The target is a glutaredoxin domain-containing protein from Eubacteriales. Its binding site runs from a helical surface rich in charged side chains, through a short loop, and onto a strand.

Target sequence: MGDYHVTLFVSPWNKTGCDEAKDFLENRGIQYVEKNTQDHGARGELIKKTGGLDTPTLVVNGHTVVGYLPNKWEHLLSEEPLELT

The binder is an antibody Fv that starts as: VH: DVQLQESGPSLVKPSQTLSLTCSVTGDTSSSLSWSWIRKFPGNRLEYMGYVTSSGKAYYNPSLKSRISITRDTSKNQYYLDLNSVTTEDTATYYCANLGGQYWGQGTLVTVSA VL: DIVLTQSPATLSVTPGNSVSLSCRASQSVSSNLHWYQQKSHESPRLLIKFATRLMSGIPSRFSGSGSGTDFTLSINSVETEDFGMYFCQQGYTRNRTFGGGTKLEIK

Modelled complex:
Amino acid sequence: MGDYHVTLFVSPWNKTGCDEAKDFLENRGIQYVEKNTQDHGARGELIKKTGGLDTPTLVVNGHTVVGYLPNKWEHLLSEEPLELT
Amino acid sequence: DVQLQESGPSLVKPSQTLSLTCSVTGDTSSSLSWSWIRKFPGNRLEYMGYVTSSGKAYYNPSLKSRISITRDTSKNQYYLDLNSVTTEDTATYYCANLGGQYWGQGTLVTVSA
Amino acid sequence: DIVLTQSPATLSVTPGNSVSLSCRASQSVSSNLHWYQQKSHESPRLLIKFATRLMSGIPSRFSGSGSGTDFTLSINSVETEDFGMYFCQQGYTRNRTFGGGTKLEIK
Repeated sequence: MGDYHVTLFVSPWNKTGCDEAKDFLENRGIQYVEKNTQDHGARGELIKKTGGLDTPTLVVNGHTVVGYLPNKWEHLLSEEPLELT
Repeated sequence: DVQLQESGPSLVKPSQTLSLTCSVTGDTSSSLSWSWIRKFPGNRLEYMGYVTSSGKAYYNPSLKSRISITRDTSKNQYYLDLNSVTTEDTATYYCANLGGQYWGQGTLVTVSA
Repeated sequence: DIVLTQSPATLSVTPGNSVSLSCRASQSVSSNLHWYQQKSHESPRLLIKFATRLMSGIPSRFSGSGSGTDFTLSINSVETEDFGMYFCQQGYTRNRTFGGGTKLEIK
């Protein structure tokens, strides 16, 4: 069983929403990997997961939430993820 | 309207434990994490560690054996304990939220015999 | 640990001129790089979050750029109130670290 982690997909065309998402995670001390959809690999991954390019998109332990939805984000992060260190 | 205030002794003898309190007033989310930072003579900043809303703390490895950061949610207070201090621990100590938007005024602690 | 190297250590400038301050990380911190100003006898003040986001109340003459390992804080037309210390800080890892600082002083 491998460790799980948090991934946040961001893009420059929704800077306000993506900044809110980063603030949410940072202020709570949540470790995450940021993927910017200007990178072709990240862009392709997001399309595969969601069928689109909407950002921010949060992935926690395989569960994907499109959009900054703080109540849903809080719920998903209430599970204690395995540490990646 | 968020205000942080450090309190505690300004002078501590070597080998003793330095204990500081951060009192937070104003409208803050209970989900925030809170940190301690210190500034040495010569303007060098060191991030000491932080405590999350669940009470889990994370420490600078250089301090790991000597540091404890804890919280009392009912009082909205956050505590720093640094054991076995030496003169090299003389610094201005700040509390801040983890995101860095709110800072206390800082308190100078001198470690001297 | 991620080491942040700020350069130059001291930067002397005549008010009205523009400057750039460098922060280089020993490994990628993605966009999780923040800039603080600290004047004598004051607490640090957050200027820029996540490399490029100017905080509310910070003058528009301040701007930030970069990602990964190479970051820049720019001040267009330095004013006398801007003199002091500038620090970068990474929040990418749990062991958050500061750079050594750049002192901005009057020429």

Binder residues carry H: or L: for the heavy or light chain, and target residues have no prefix. Numbering is sequential along each chain and follows no antibody scheme. Every structure and effect on binding here comes from computational prediction, not measurement. Each mutant is compared with the parent sequence, the best design so far.

Problem: L:Gly91 grazes Glu26, the L:Tyr92 backbone hydrogen-bonds to Gln31, and L:Arg96 forms a salt bridge with Glu26. What do L:G91W, L:Y92L and L:R96K do?

Solution: The mutant is a poorer predicted binder. The tryptophan rests against Glu26, the leucine keeps the backbone bond, and hydrogen bonds appear elsewhere, but the lysine finds no stable partner. Positive charge alone may not be enough to engage Glu26 from here.

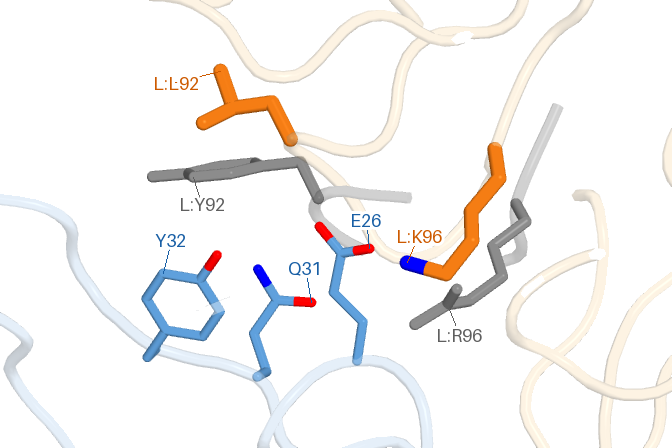
L:Y92L and L:R96K are shown with old side chains in gray, new ones in orange, and target residues Glu26, Gln31 and Tyr32 in blue. Dashes in these pictures mark polar contacts in a single prediction; a bond that most other predictions lack is treated as absent in the text.

Problem: H:Tyr58 has no lasting contact, L:Ser31 hydrogen-bonds to Lys22 and Glu34, and L:Arg53 touches Asp19 and pairs with Asp23. What about H:Y58K, L:S31L and L:R53I?

Solution: These changes are expected to reduce affinity sharply, and no reliable complex emerges. Hydrocarbon side chains probably suit this charged patch badly.

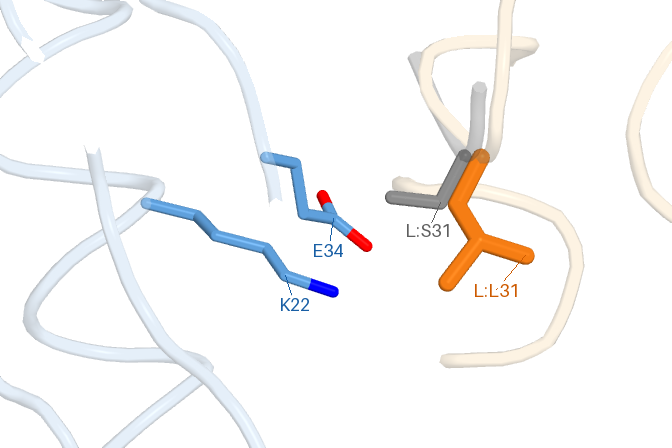
L:S31L is overlaid on the parent pose near Lys22 and Glu34.

Problem: L:Ser30 brushes Glu34, while L:Phe50 lies against Lys22 and Glu26. How do L:S30K and L:F50Q fare?

Solution: The predicted effect is strongly negative, with the antibody's placement uncertain. Losing the ring's broad packing surface is a plausible cause, though the lysine may contribute.

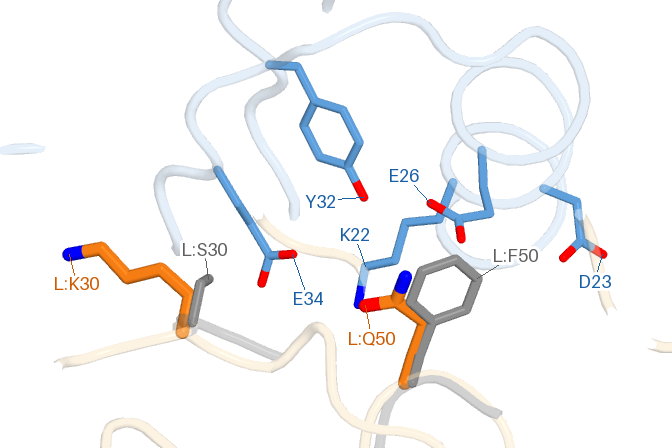
L:F50Q and L:S30K are overlaid on the parent pose near Lys22, Glu26 and Glu34.

Problem: H:Ser29 just reaches Arg28, and L:Tyr92 bonds to Gln31 through its backbone. What follows from H:S29Y and L:Y92E?

Solution: This mutant is inferior by the score. The new tyrosine settles on nothing and the glutamate only skims Gln31, so the lost backbone bond may matter.

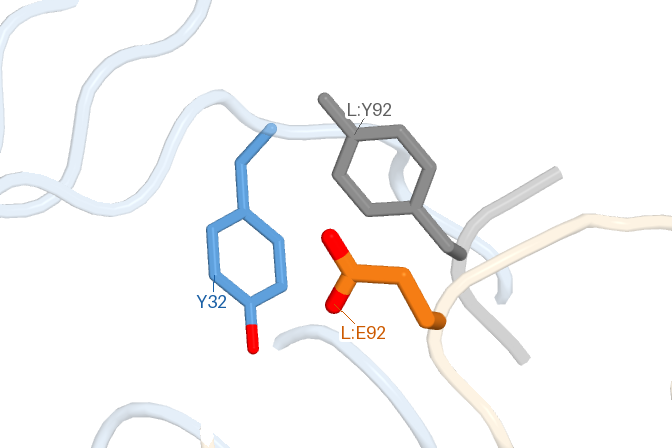
L:Y92E is shown beside the target's Tyr32.

Problem: H:Leu32 leans on Asn27, H:Tyr58 is unengaged, and L:Ser31 bonds to Lys22 and Glu34. What happens with H:L32Q, H:Y58K and L:S31A?

Solution: The predicted effect is about neutral, and the parent sequence stays. The glutamine grazes Asn27, the lysine and alanine hold no contacts, and L:Arg53 gains a salt bridge to Asp19. The serine's bonds seem dispensable, or that bridge offsets their loss.

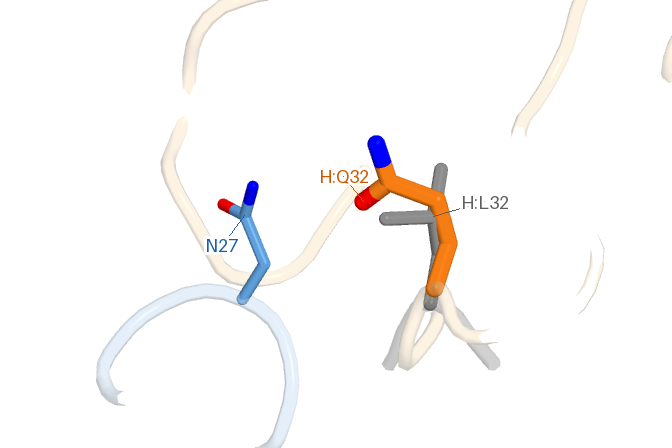
H:L32Q is shown beside Asn27.

Problem: L:Ser31 bonds to Lys22 and Glu34, and L:Arg53 meets Asp19 and Asp23. What do L:S31W and L:R53H do?

Solution: The mutant is a far poorer predicted binder, with no dependable pose. Histidine, shorter and mostly neutral, probably cannot keep the arginine's salt bridge to Asp23, and tryptophan may crowd the interface.

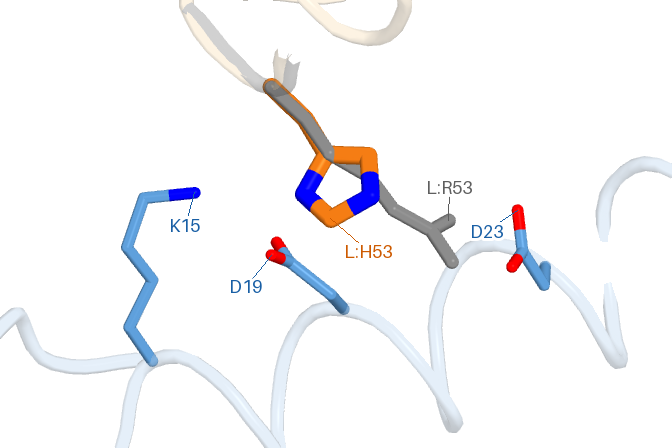
L:R53H is overlaid on the parent pose near Lys15, Asp19 and Asp23.

Problem: Neither H:Ser53 nor H:Tyr58 touches the target consistently. What do H:S53T and H:Y58H bring?

Solution: They are expected to enhance affinity, and both enter the parent sequence. The threonine packs against Arg28, perhaps through its extra methyl group, while the histidine remains unengaged. H:Ser33 adds hydrogen bonds to the Asn27 and Gly29 backbone, and L:Arg53 pairs with Asp19, though L:Phe50 leaves Glu26. A closer fit around the target loop may explain the gain.

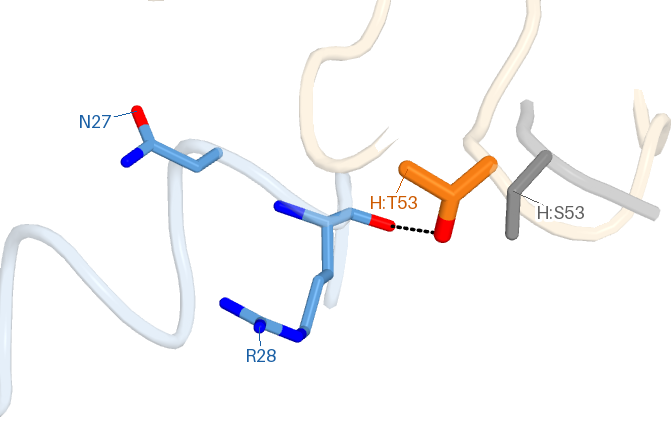
H:S53T is shown with Asn27 and Arg28.

Problem: H:Ser33 hydrogen-bonds to the backbone of Asn27, Arg28 and Gly29, and L:Thr93 brushes Gln31. What is the effect of H:S33A and L:T93S?

Solution: The mutant is far inferior by the score. The alanine keeps the backbone-to-backbone bond with Asn27 and touches Arg28, and L:Ser93 still brushes Gln31. L:Arg53 loses its bonds to Asp19, while L:Lys49 gains Asp23. The missing hydroxyl at H:33 is the likely cost.

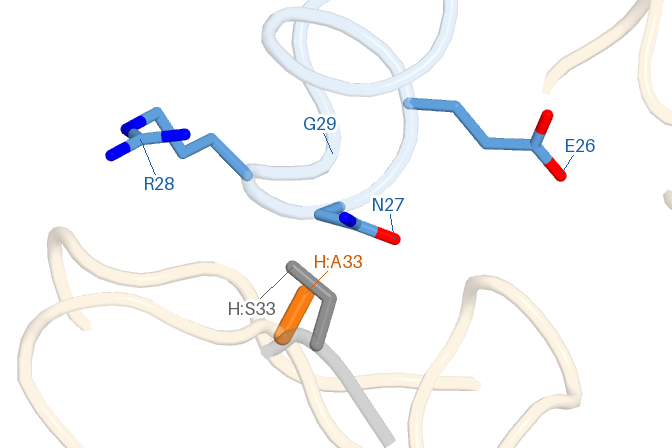
H:S33A is shown with Asn27, Arg28 and Gly29.

Problem: H:Ser31 skims Asn27 and Arg28, near H:Ser33 and its backbone partners. What if H:S31I accompanies H:S33A?

Solution: The predicted effect is negative. The isoleucine has no regular partner, the alanine scarcely reaches Asn27, and H:Thr53 leaves Arg28. This again suggests that the H:Ser33 hydroxyl steadies the region.

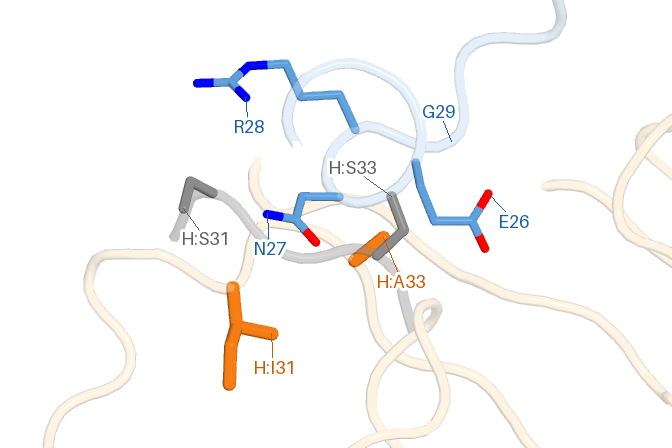
H:S33A and H:S31I are shown with Asn27, Arg28 and Gly29.

Problem: L:Ser30 now bonds to Glu34, L:Phe50 rests on Lys22, and L:Asn95 is unengaged. What comes of L:S30N, L:F50Y and L:N95L?

Solution: The mutant is a better predicted binder, and all three changes carry forward. The asparagine keeps Glu34, and the leucine stays unengaged. The tyrosine spreads over Asp19, Lys22 and Asp23, bonding to Asp23 and, through its backbone, Lys15. L:Asn32 gains Glu34, L:Lys49 gains Asp23 and L:Thr52 gains Lys15. This wider network probably outweighs the contacts lost by L:Ser31 and L:Arg53.

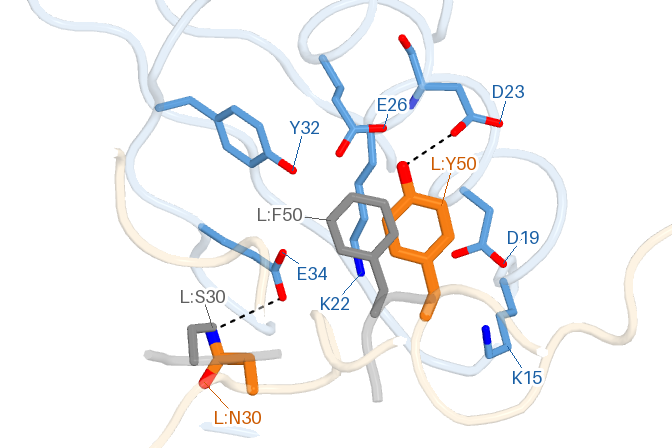
L:F50Y and L:S30N are shown with Lys15, Asp19, Lys22, Asp23 and Glu34.

Problem: L:Tyr50 hydrogen-bonds to Asp23, and L:Arg96 pairs with Glu26. Where do L:Y50F and L:R96Y lead?

Solution: The result is superior by the score and becomes the parent sequence. Phenylalanine keeps the packing and the Lys15 bond, L:Tyr96 hydrogen-bonds to Glu26, and L:Ser31 bonds to Lys22. Apparently neither the hydroxyl at L:50 nor the charge at L:96 is essential.

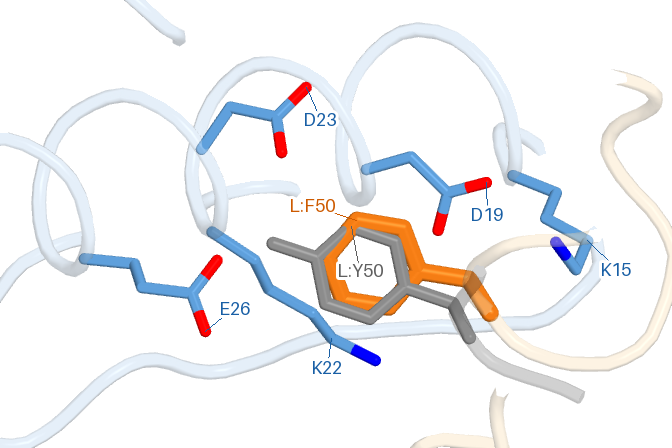
L:Y50F is shown with Lys15, Asp19, Lys22 and Asp23.

Problem: L:Asn32 bonds to Lys22 and Glu34, L:Phe50 covers the helical surface, and L:Arg53 pairs with Asp23. What about L:N32L, L:F50V and L:R53Y?

Solution: They are expected to reduce affinity greatly, leaving no trustworthy pose. Removing hydrogen bonds, ring packing and a salt bridge together is probably too much.

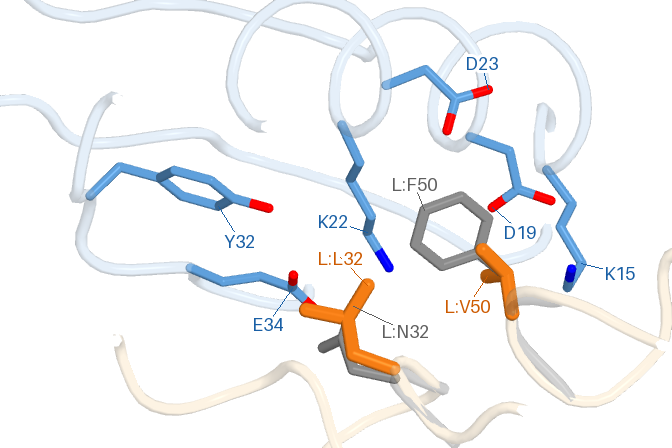
L:N32L and L:F50V are overlaid on the parent pose near Lys22, Asp23 and Glu34.

Problem: H:Tyr50 touches Gly29, L:Ser31 bonds to Lys22, and framework residue L:Lys49 bridges to Asp23 and Glu26. How do H:Y50L, L:S31A and L:K49L fare?

Solution: The predicted effect is strongly negative, and the complex is unresolved. Since L:S31A appears in an earlier neutral mutant, suspicion falls on the leucines, especially the one replacing a partner for two acids.

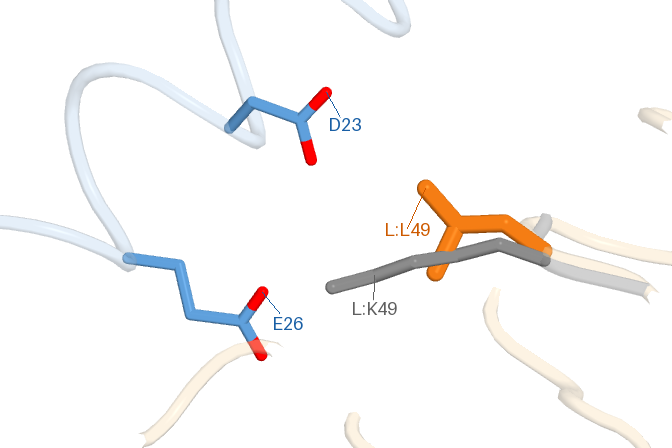
L:K49L is overlaid on the parent pose near Asp23 and Glu26.

Problem: H:Ser33 and H:Thr53 hold the backbone from Asn27 to Gly29, while L:Phe50 covers Asp19, Lys22 and Asp23. What do H:S33T, H:T53R and L:F50I do?

Solution: This is a much poorer predicted binder that cannot be placed with confidence. Extra bulk at the loop or the loss of the flat ring could be responsible.

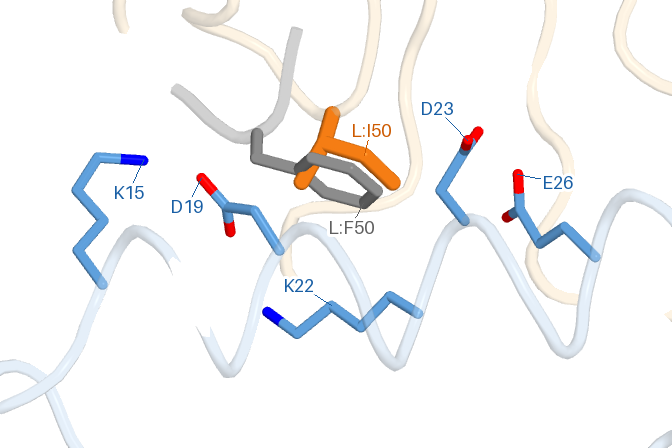
L:F50I is shown with Asp19, Lys22 and Asp23.

Problem: H:Thr53 holds Arg28, L:Asn32 bonds to Lys22 and Glu34, and L:Thr52 bonds to Lys15. What follows from H:T53Y, L:N32H and L:T52E?

Solution: The mutant is far inferior by the score, and its pose shifts. The tyrosine touches Arg28 without the backbone bond, the histidine keeps Glu34 but trades Lys22 for Tyr32, and the glutamate hardly reaches Lys15. The larger side chains may displace the antibody, since neighboring contacts with Glu26, Gly29 and Glu34 also vanish.

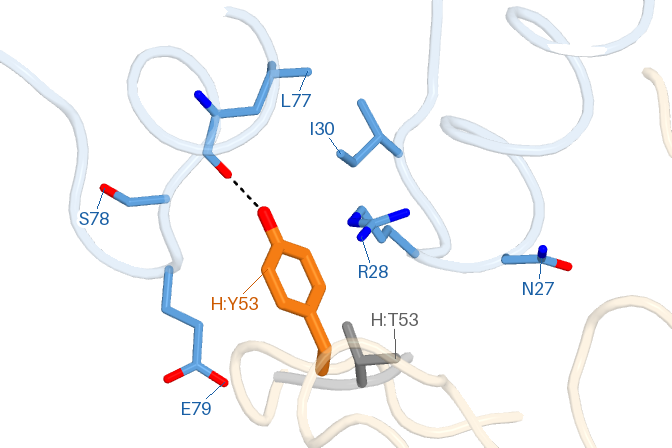
H:T53Y is shown with Asn27, Arg28 and Ile30.

Problem: H:Gly99 grazes Glu26, and L:Thr52 bonds to Lys15. What happens with H:G99P and L:T52I?

Solution: A large drop in affinity is expected, with no convincing pose. Proline may distort the heavy-chain loop, and isoleucine lacks threonine's hydroxyl.

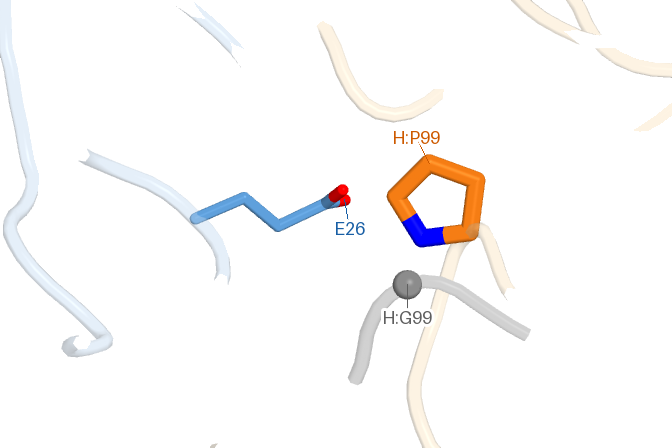
H:G99P is overlaid on the parent pose near Glu26.

The best design carries H:S53T, H:Y58H, L:S30N, L:N95L and L:R96Y, with L:Phe50 restored. It is a far better predicted binder than the start, and its modelled interface is confident.

Final sequence: VH: DVQLQESGPSLVKPSQTLSLTCSVTGDTSSSLSWSWIRKFPGNRLEYMGYVTTSGKAHYNPSLKSRISITRDTSKNQYYLDLNSVTTEDTATYYCANLGGQYWGQGTLVTVSA VL: DIVLTQSPATLSVTPGNSVSLSCRASQSVNSNLHWYQQKSHESPRLLIKFATRLMSGIPSRFSGSGSGTDFTLSINSVETEDFGMYFCQQGYTRLYTFGGGTKLEIK

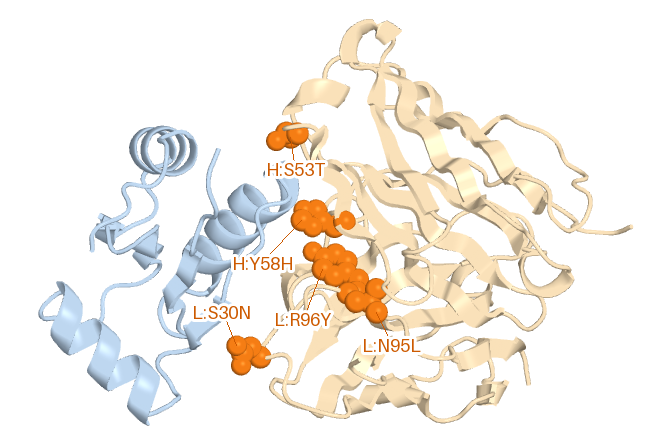
The final complex has the target in pale blue, the binder in pale orange, and side chains that differ from the start as orange spheres.

Against the target's backbone from Asn27 to Gly29, the predictions favor small hydroxyl side chains at H:33 and H:53, with H:Leu32, H:Tyr50 and H:Thr52 packed alongside. On the helical surface they favor an aromatic ring at L:50, positive charges at L:49 and L:53 facing Asp23, and a partner that reaches Glu26 from L:96, such as tyrosine. Compact polar residues at L:30, L:32 and L:52 serve Glu34, Lys22 and Lys15, while H:His58 and L:Arg94 bond to Gln31.

The predictions disfavor removing the H:Ser33 hydroxyl or the L:50 ring, adding large side chains at H:53, and replacing the partners of charged residues with bulky hydrocarbons. Because every mutant combines changes, each of these preferences remains an inference.